Scientist: An arginine on a strand of the target, a bacterial cyclic nucleotide-binding domain-containing protein, meets a tryptophan and two glutamates of our 86-residue minibinder.

The target sequence, possibly one domain of the protein, is: MIESIEHIVKEHRFFAGMDAGFVALVSGCAKNMRFDPGQYLFHEGDSADWFFLLRNGSVAIELRDPARGAVTVQTLHEGDLCGLSWLVPPYRWTYDARAIDLVRAIAVDAACLRRKSEADPRLGYEMMKRFMPPLVERLQAARMQMIDIYGAHD

The starting binder is: ESFIDRLAREVAEAIEREFGPEVDPPVLVEESPNGNTIWVRLRDPDAETDEGAIEVEANRNEVGDDEQVIAELIRRALAALREARQ

The predicted pose of the binder on its target:
């Protein structure tokens, strides 16, 4: 019995309700990837060639501070989408991502997915629908952080 | 067929040949970020966790090309499964 990449993709909550034909197309751009504790999924400034859907483990999103070194600004967990910079120019990572513990992830090749979406805009639309909620959540979280900063005087 | 899908299929086929069709653990393949380390995991379908899963690995730098990596991972998976069944 095989736990194929297509089966693993299908089981991830990010793809819930997606047409089986589209799951197959995305799976052709995907691989199972494993990161040991302390390994970086990506570094700031690198080309955003892959994005990741976490299956196990936790990932620290880090900002480099010249005085303090790596400062964790967000922690991602099982089921989370890691890596959004591939969606917009210049398609370069804007933070570091580091595995806190053993991380198992679906790695999706961004260029591969863009090519398939250009060939079938219905796939592109379905993928964009799934990226929008995490983007909105990130915007809302950033606004809440701003409110907390300005409200801290009370 | 990708290398990873081929590897998973050939491991599953080798298990079936040696142990029969009733011994059919789910076969999962994983890669390191640079692709040099390949893991094959044989899960217990009845287990609530991955605890007790059989895992074997091979490194391309130590083993060789795709054909040699597949052959070595099959050998290691079968050996590990034989030992686990003792």
């Amino acid at each position: 019995m095989i736990e194929s990449i297509e089966h693993i993709v299908k089981e991830h909550r990010f793809f819930a309700g997606m047409d089986a034909g589209f799951v197959a197309l995305v799976s052709g751009c995907a691989k199972n990837m494993r990161f040991d504790p302390g390994q970086y999924l990506f570094h700031e400034g690198d080309s955003a060639d892959w994005f990741f859907l976490l299956r196990n483990g936790s990932v620290a999103i880090e900002l480099r501070d010249p005085a303090r070194g790596a400062v964790t600004v967000q922690t991602l967990h099982e089921g989370d989408l890691c890596g959004l910079s591939w969606l917009v120019p210049p398609y370069r990572w804007t933070y570091d991502a580091r595995a806190i513990d053993l991380v198992r992830a679906i790695a999706v090749d961004a260029a591969c997915l863009r090519r398939k979406s250009e060939a079938d805009p219905r796939l592109g639309y379905e993928m964009m629908k799934r990226f929008m909620p995490p983007l909105v959540e990130r915007l809302q979280a950033a606004r809440m952080q701003m409110i907390d900063i300005y409200g801290a005087h009370d | 067929e990708s290398f990873i899908d081929r590897l998973a299929r050939e491991v599953a086929e080798a298990i079936e040949r040696e142990f029969g069709p009733e011994v059919d653990p789910p076969v999962l393949v994983e890669e390191s970020p640079n692709g040099n380390t390949i893991w094959v995991r044989l899960r217990d379908p009845d287990a609530e966790t991955d605890e007790g899963a059989i895992e074997v690995e091979a490194n391309r730098n130590e083993v060789g090309d795709d054909e040699q990596v597949i052959a070595e991972l099959i050998r290691r998976a079968l050996a590990a499964l034989r030992e686990a069944r003792q």

How do they fit together?

Colleague: That arginine is target R34. The binder's first strand makes backbone hydrogen bonds with target M1 and E3 at one end and target N32 and R34 at the other, while binder glutamates form salt bridges with target K31, R34 and R104. All the structures and outcomes here are computed predictions, and none has been checked by experiment. Each trial is compared with the parent sequence, meaning the best design up to that point.

Scientist: The first trial is W39Y, in the binder's second strand, where the tryptophan lies against target R34. What happens?

Colleague: It ranks higher and becomes the parent sequence. Tyrosine still lies against target R34, although binder E30 loses its salt bridge to that arginine. Either ring can pair with an arginine's flat, charged end, and the contacts don't explain the preference for tyrosine.

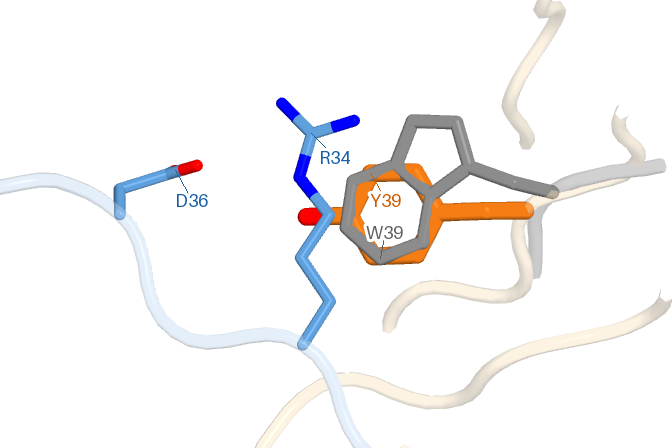
W39Y near target R34 and D36, with the old side chain gray, the new one orange and target residues blue. Here and below, any dashes link polar atoms that lie close in one sampled model; some don't hold up in repeat predictions, and the text doesn't count them.

Scientist: What about Y39D, exchanging that ring beside target R34 for an acid?

Colleague: It ranks far lower, and the binder can't be placed reliably, so Y39 stays. Aspartate offers a complementary charge, but it probably lacks the reach and broad surface of the two aromatics. It is also a poor strand former.

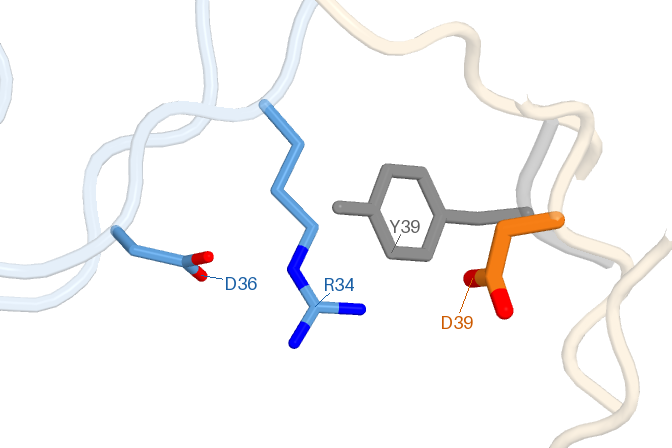
Y39D beside target R34 and D36.

Scientist: D24V and P33M come together, both in binder loops. D24 touches target M1 and hydrogen-bonds to its backbone, while P33 rests on target F35. How does the pair fare?

Colleague: It is computed to be unfavorable and is dropped. The new methionine reaches target M33, F35, W50 and F52, but the valine only grazes target M1, without the hydrogen bond. Binder A8, P26 and R43 also lose packing against the target's first three residues. Those losses may outweigh the added hydrophobic contact, though the two edits can't be separated.

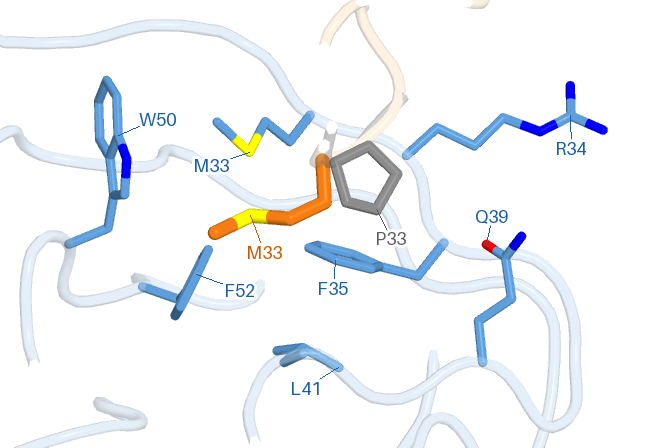
P33M among target residues including M33, F35, W50 and F52.

Scientist: In the binder's first strand, V27 pairs its backbone with those of target M1 and E3. What does V27S do?

Colleague: The design ranks far lower, so valine remains. Serine only brushes target I2 and E3, the backbone pairing is gone, and binder D24 and P26 let go of target M1. Valine favors an extended strand more than serine does, so the side chain may be what holds this backbone in position.

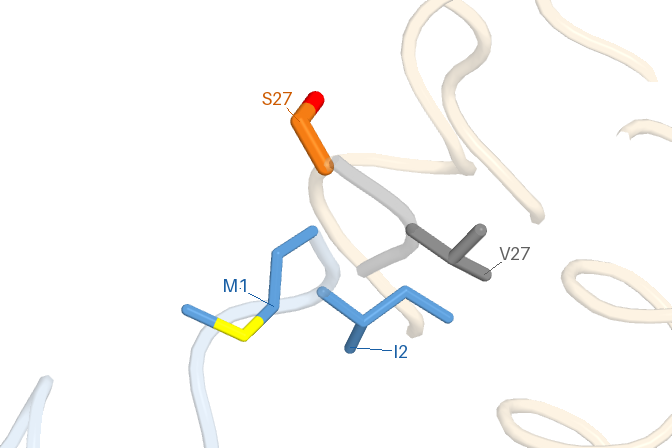
V27S next to target M1 and I2.

Scientist: Farther along that strand, binder E30 touches target N32, R34 and R104, with a salt bridge to R104. And E30R?

Colleague: That edit is computed to be strongly unfavorable and is discarded. No dependable arrangement of the complex emerges. A likely cause is that it removes the salt bridge and puts a positive charge between two target arginines.

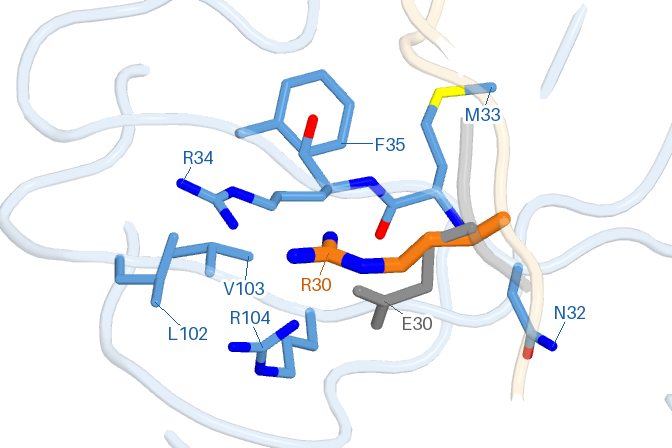
E30R laid onto the parent's pose, near target N32, R34 and R104.

Scientist: Its neighbor, binder V29, makes a backbone hydrogen bond to target N32. How does V29I compare?

Colleague: It ranks higher, and I29 joins Y39 in the parent sequence. The hydrogen bond is the same, so the contacts don't account for the gain. Isoleucine keeps valine's strand-friendly branching, and its extra carbon might improve packing within the binder.

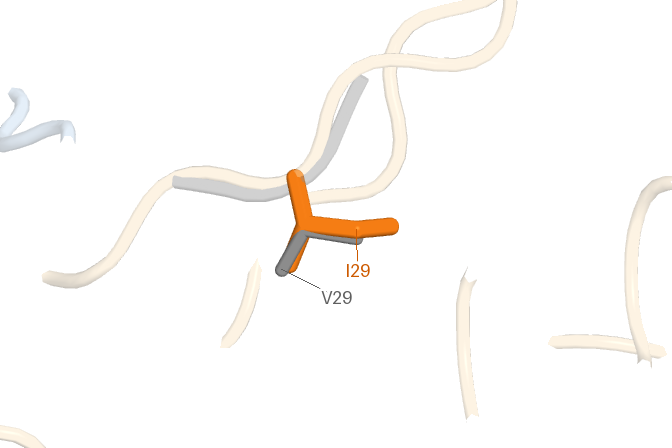
V29I, with no target residue close enough to be drawn.

Scientist: E30K puts lysine in place of the glutamate that bridges to target R104 and touches target N32 and R34. What is the result?

Colleague: It ranks far lower, with no trustworthy placement of the binder, and E30 is retained. Lysine and arginine differ in shape but share a charge, which strengthens the inference that this basic patch repels a cation at position 30.

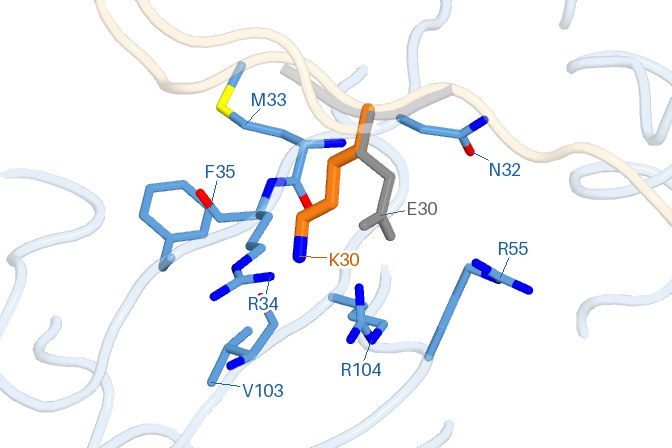
E30K laid onto the parent's pose, near target N32, R34, R55 and R104.

Scientist: Binder E31, also in the first strand, forms a salt bridge with target K31 and pairs its backbone with target N32 and R34. What comes of E31W?

Colleague: It is computed to be highly unfavorable and isn't kept. Tryptophan preserves the backbone bonds and still touches target K31, but can't form the salt bridge. Trading a complementary charge for a bulky ring at this polar spot is a plausible cost.

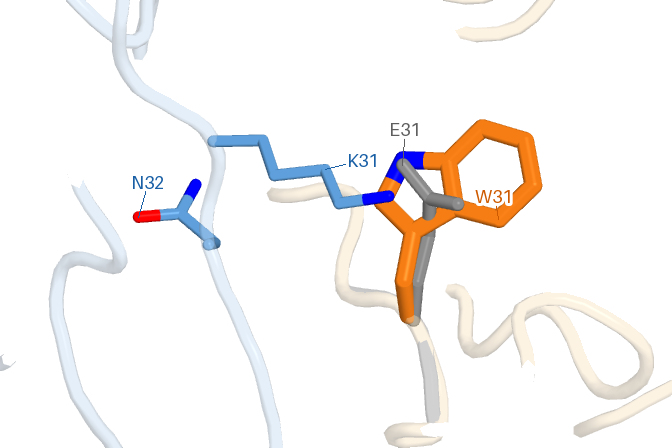
E31W alongside target K31 and N32.

Scientist: P25I changes a proline in the loop before the binder's first strand, in faint contact with target M1. Where does it rank?

Colleague: About level with the parent sequence, which keeps P25. Isoleucine makes the same faint contact, suggesting that this side chain contributes little to the interface.

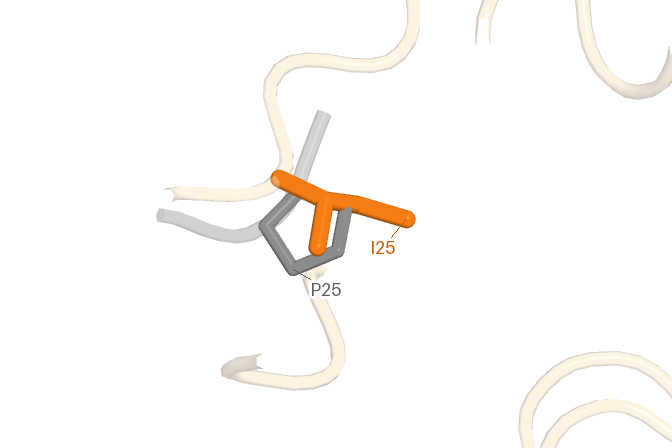
P25I, with no target residue near enough to appear.

Scientist: And V27I, where the binder's valine has backbone bonds to target M1 and E3?

Colleague: The ranking is essentially unchanged, and the edit isn't carried forward. The pairing survives, and binder P25 gains a backbone bond to target M1. Isoleucine seems to support the strand as valine does.

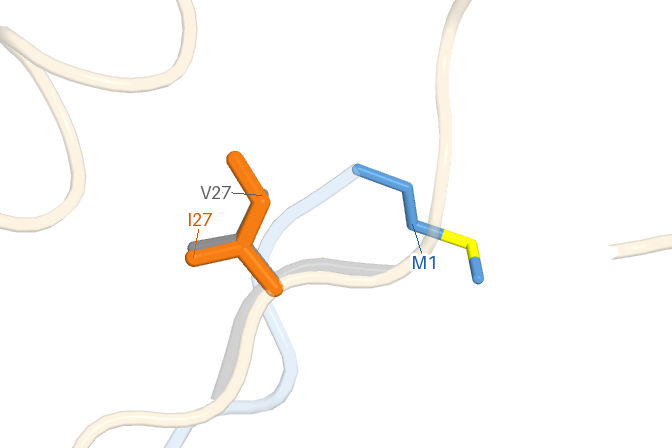
V27I beside target M1.

Scientist: Binder S32, in the loop after the first strand, only skims target M33 and R34. What happens with S32W?

Colleague: It ranks far lower, leaving the parent sequence as it is. The complex has no reliable modelled arrangement, so there are no contacts to interpret. Perhaps the loop needs a small residue to turn next to the target.

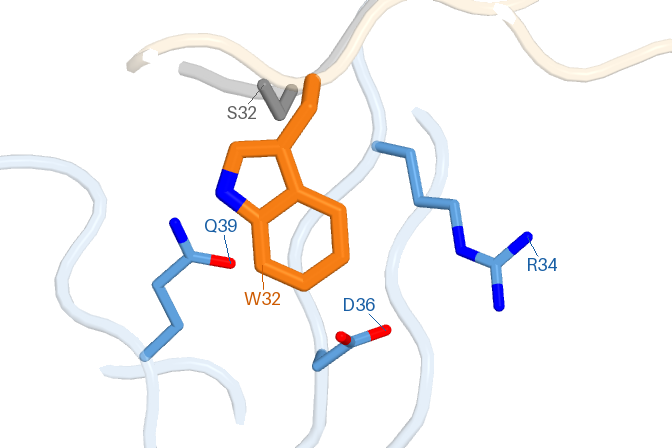
S32W near target R34, D36 and Q39.

Scientist: A12M and P33D are combined. A12, in the binder's first helix, has no stable target contact, and binder P33 sits against target F35. How do they do?

Colleague: Together they are computed to be strongly unfavorable, and neither is adopted. Methionine reaches target M1 and I2, but aspartate makes no lasting contact. Binder P26 also parts from target E3, and binder L28 from target I8. An acid probably suits the phenylalanine's surroundings poorly, though either edit could be responsible.

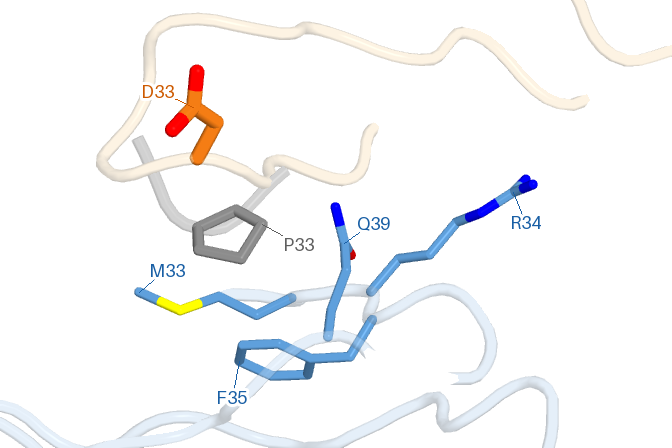
P33D with target M33, R34, F35 and Q39.

Scientist: What about S32Y, at the binder serine that lightly touches target M33 and R34?

Colleague: This design ranks far lower, so serine stays. Tyrosine lies against target Q39 and hydrogen-bonds to it, which leaves the drop unexplained by contacts. As with tryptophan, a large ring may disturb the loop.

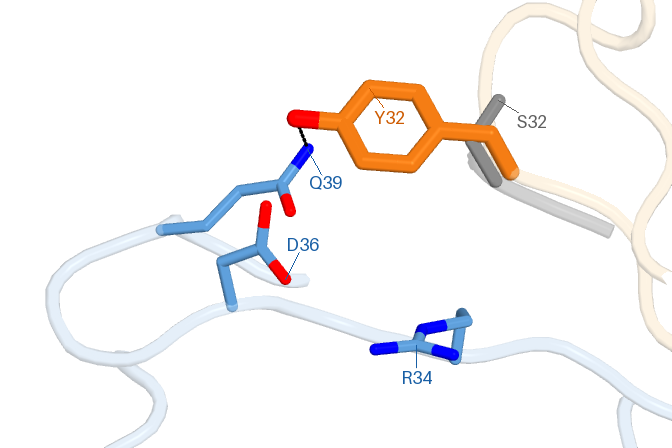
S32Y beside target R34, D36 and Q39.

Scientist: V27L puts leucine at the binder position paired with target M1 and E3. What follows?

Colleague: It ranks about the same, and V27 remains. Leucine holds the pairing and touches target I2, as binder A12 now does, while binder P25 gains a backbone bond to target M1. Since valine, isoleucine and leucine are comparable and serine is not, the position appears to need a sizable nonpolar side chain, whatever its branching.

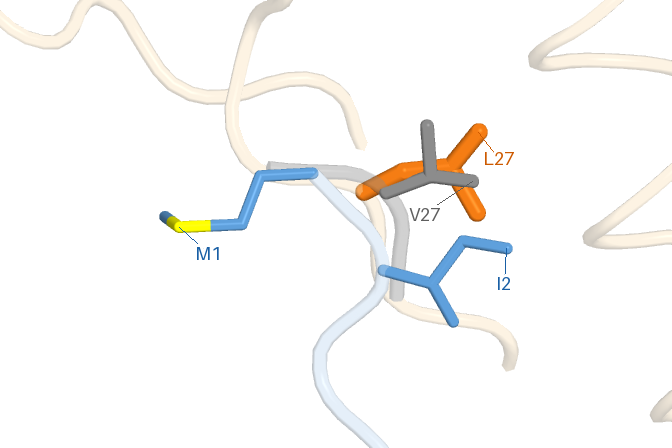
V27L next to target M1 and I2.

Scientist: Now take A8M with R41P. Binder A8, in the first helix, touches target I2. Binder R41, in the second strand, lies against target R104 despite their like charges.

Colleague: The pair ranks far lower and is set aside. Methionine still touches target I2, while proline has no steady contact. Binder L28 gains contacts with target S4 and N32, and binder E30 regains its bridge to target R34, but binder D24 and P26 lose target M1. Proline lacks the backbone amide hydrogen used in strand pairing, so damage to the sheet may outweigh any relief of repulsion. Neither edit is tested alone, however.

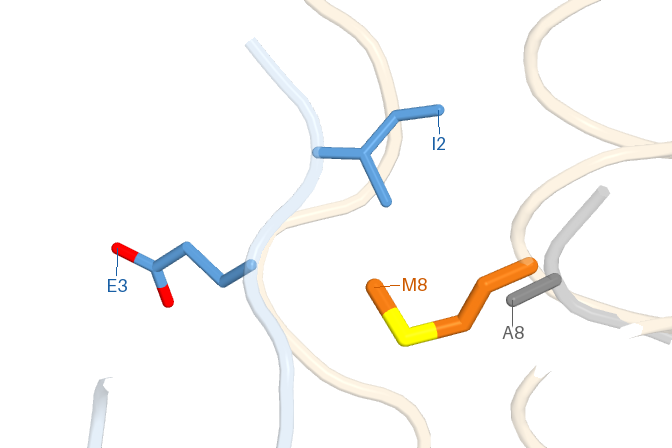
A8M near target I2 and E3.

Scientist: P26V and L28T both fall in the binder's first strand. P26 touches target M1 and E3, and L28 touches target E3 and I8. What is their effect?

Colleague: They are computed to be favorable, and both enter the parent sequence. Valine rests on target M1, and threonine hydrogen-bonds to target E3. Target M1 also gains a backbone bond with binder P25 and contact with binder P45. Meanwhile, binder E30 loses contact with target N32, and binder E31 its salt bridge to target K31. Both new residues favor strands and may settle this segment against the target, but the credit belongs to the pair.

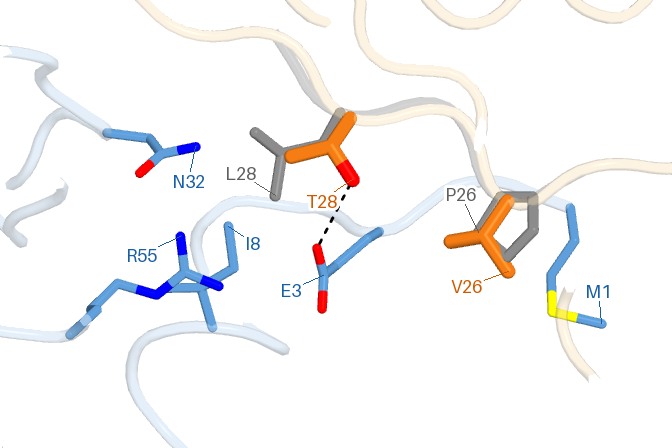
P26V and L28T with target M1, E3, I8, N32 and R55.

Scientist: How about E31L with S32W? Binder E31 now has its backbone bonds to target N32 and R34, and binder S32 grazes target M33 and R34.

Colleague: The combination ranks far lower, gives no dependable pose and is dropped. S32W alone does the same in an earlier parent sequence, so this says little about the leucine.

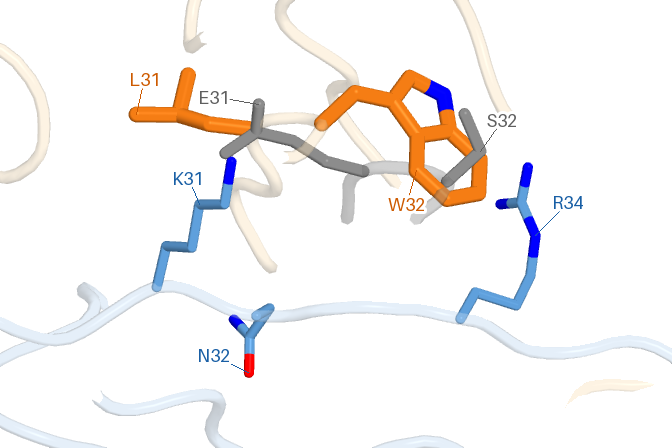
E31L and S32W near target K31, N32 and R34.

Scientist: S32L and P33V change that binder loop together, with serine skimming target M33 and R34 and proline resting on target F35. How do they rank?

Colleague: Far lower, and neither is kept. Leucine just brushes target R34 and Q39, valine contacts target M33 and F35, and binder E30 recovers its bridge to target R34. Those contacts don't explain the fall. Replacing two turn-friendly residues may alter the loop's shape.

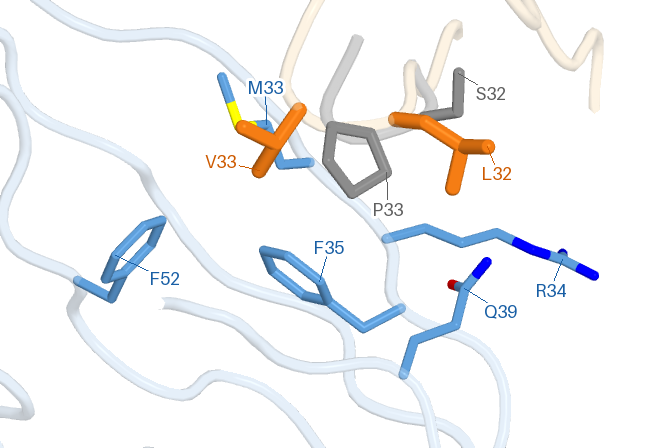
S32L and P33V among target M33, R34, F35, Q39 and F52.

Scientist: Which design is best overall?

Colleague: The one carrying P26V, L28T, V29I and W39Y. It ranks far higher than the start, and its interface is predicted with confidence.

Its sequence is: ESFIDRLAREVAEAIEREFGPEVDPVVTIEESPNGNTIYVRLRDPDAETDEGAIEVEANRNEVGDDEQVIAELIRRALAALREARQ

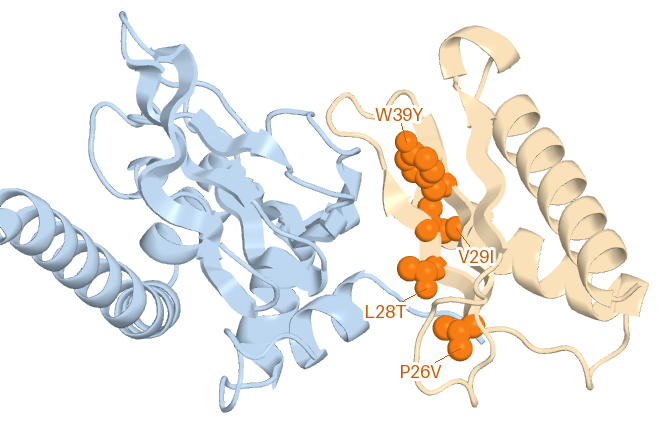
The final complex, with the target pale blue, the binder pale orange and side chains that differ from the start as orange spheres.

Scientist: So what does this target want from a binder?

Colleague: The predictions favor an extended binder segment whose backbone bonds to target M1 and E3 through positions 25 and 27, and to target N32 and R34 through 29 and 31. Strand-forming side chains suit it: V26 together with T28, isoleucine at 29, and valine, isoleucine or leucine at 27. Around target R34 and R104, they favor an aromatic at binder position 39, with tyrosine ahead of tryptophan, and glutamate at 30. Binder E55 bridges both arginines, though no trial tests it. Glutamate is also preferred to tryptophan at binder position 31, even though its salt bridge is absent from the best design.

In the binder, the predictions argue against a positive charge at 30, aspartate at 39, serine at 27 and bulk in place of S32. More tentatively, since the evidence comes from paired edits, they favor keeping binder D24 by target M1 and binder P33 on target F35, and avoiding proline at 41. Extra side-chain contacts alone are a poor guide here, as several designs gain them and still rank lower.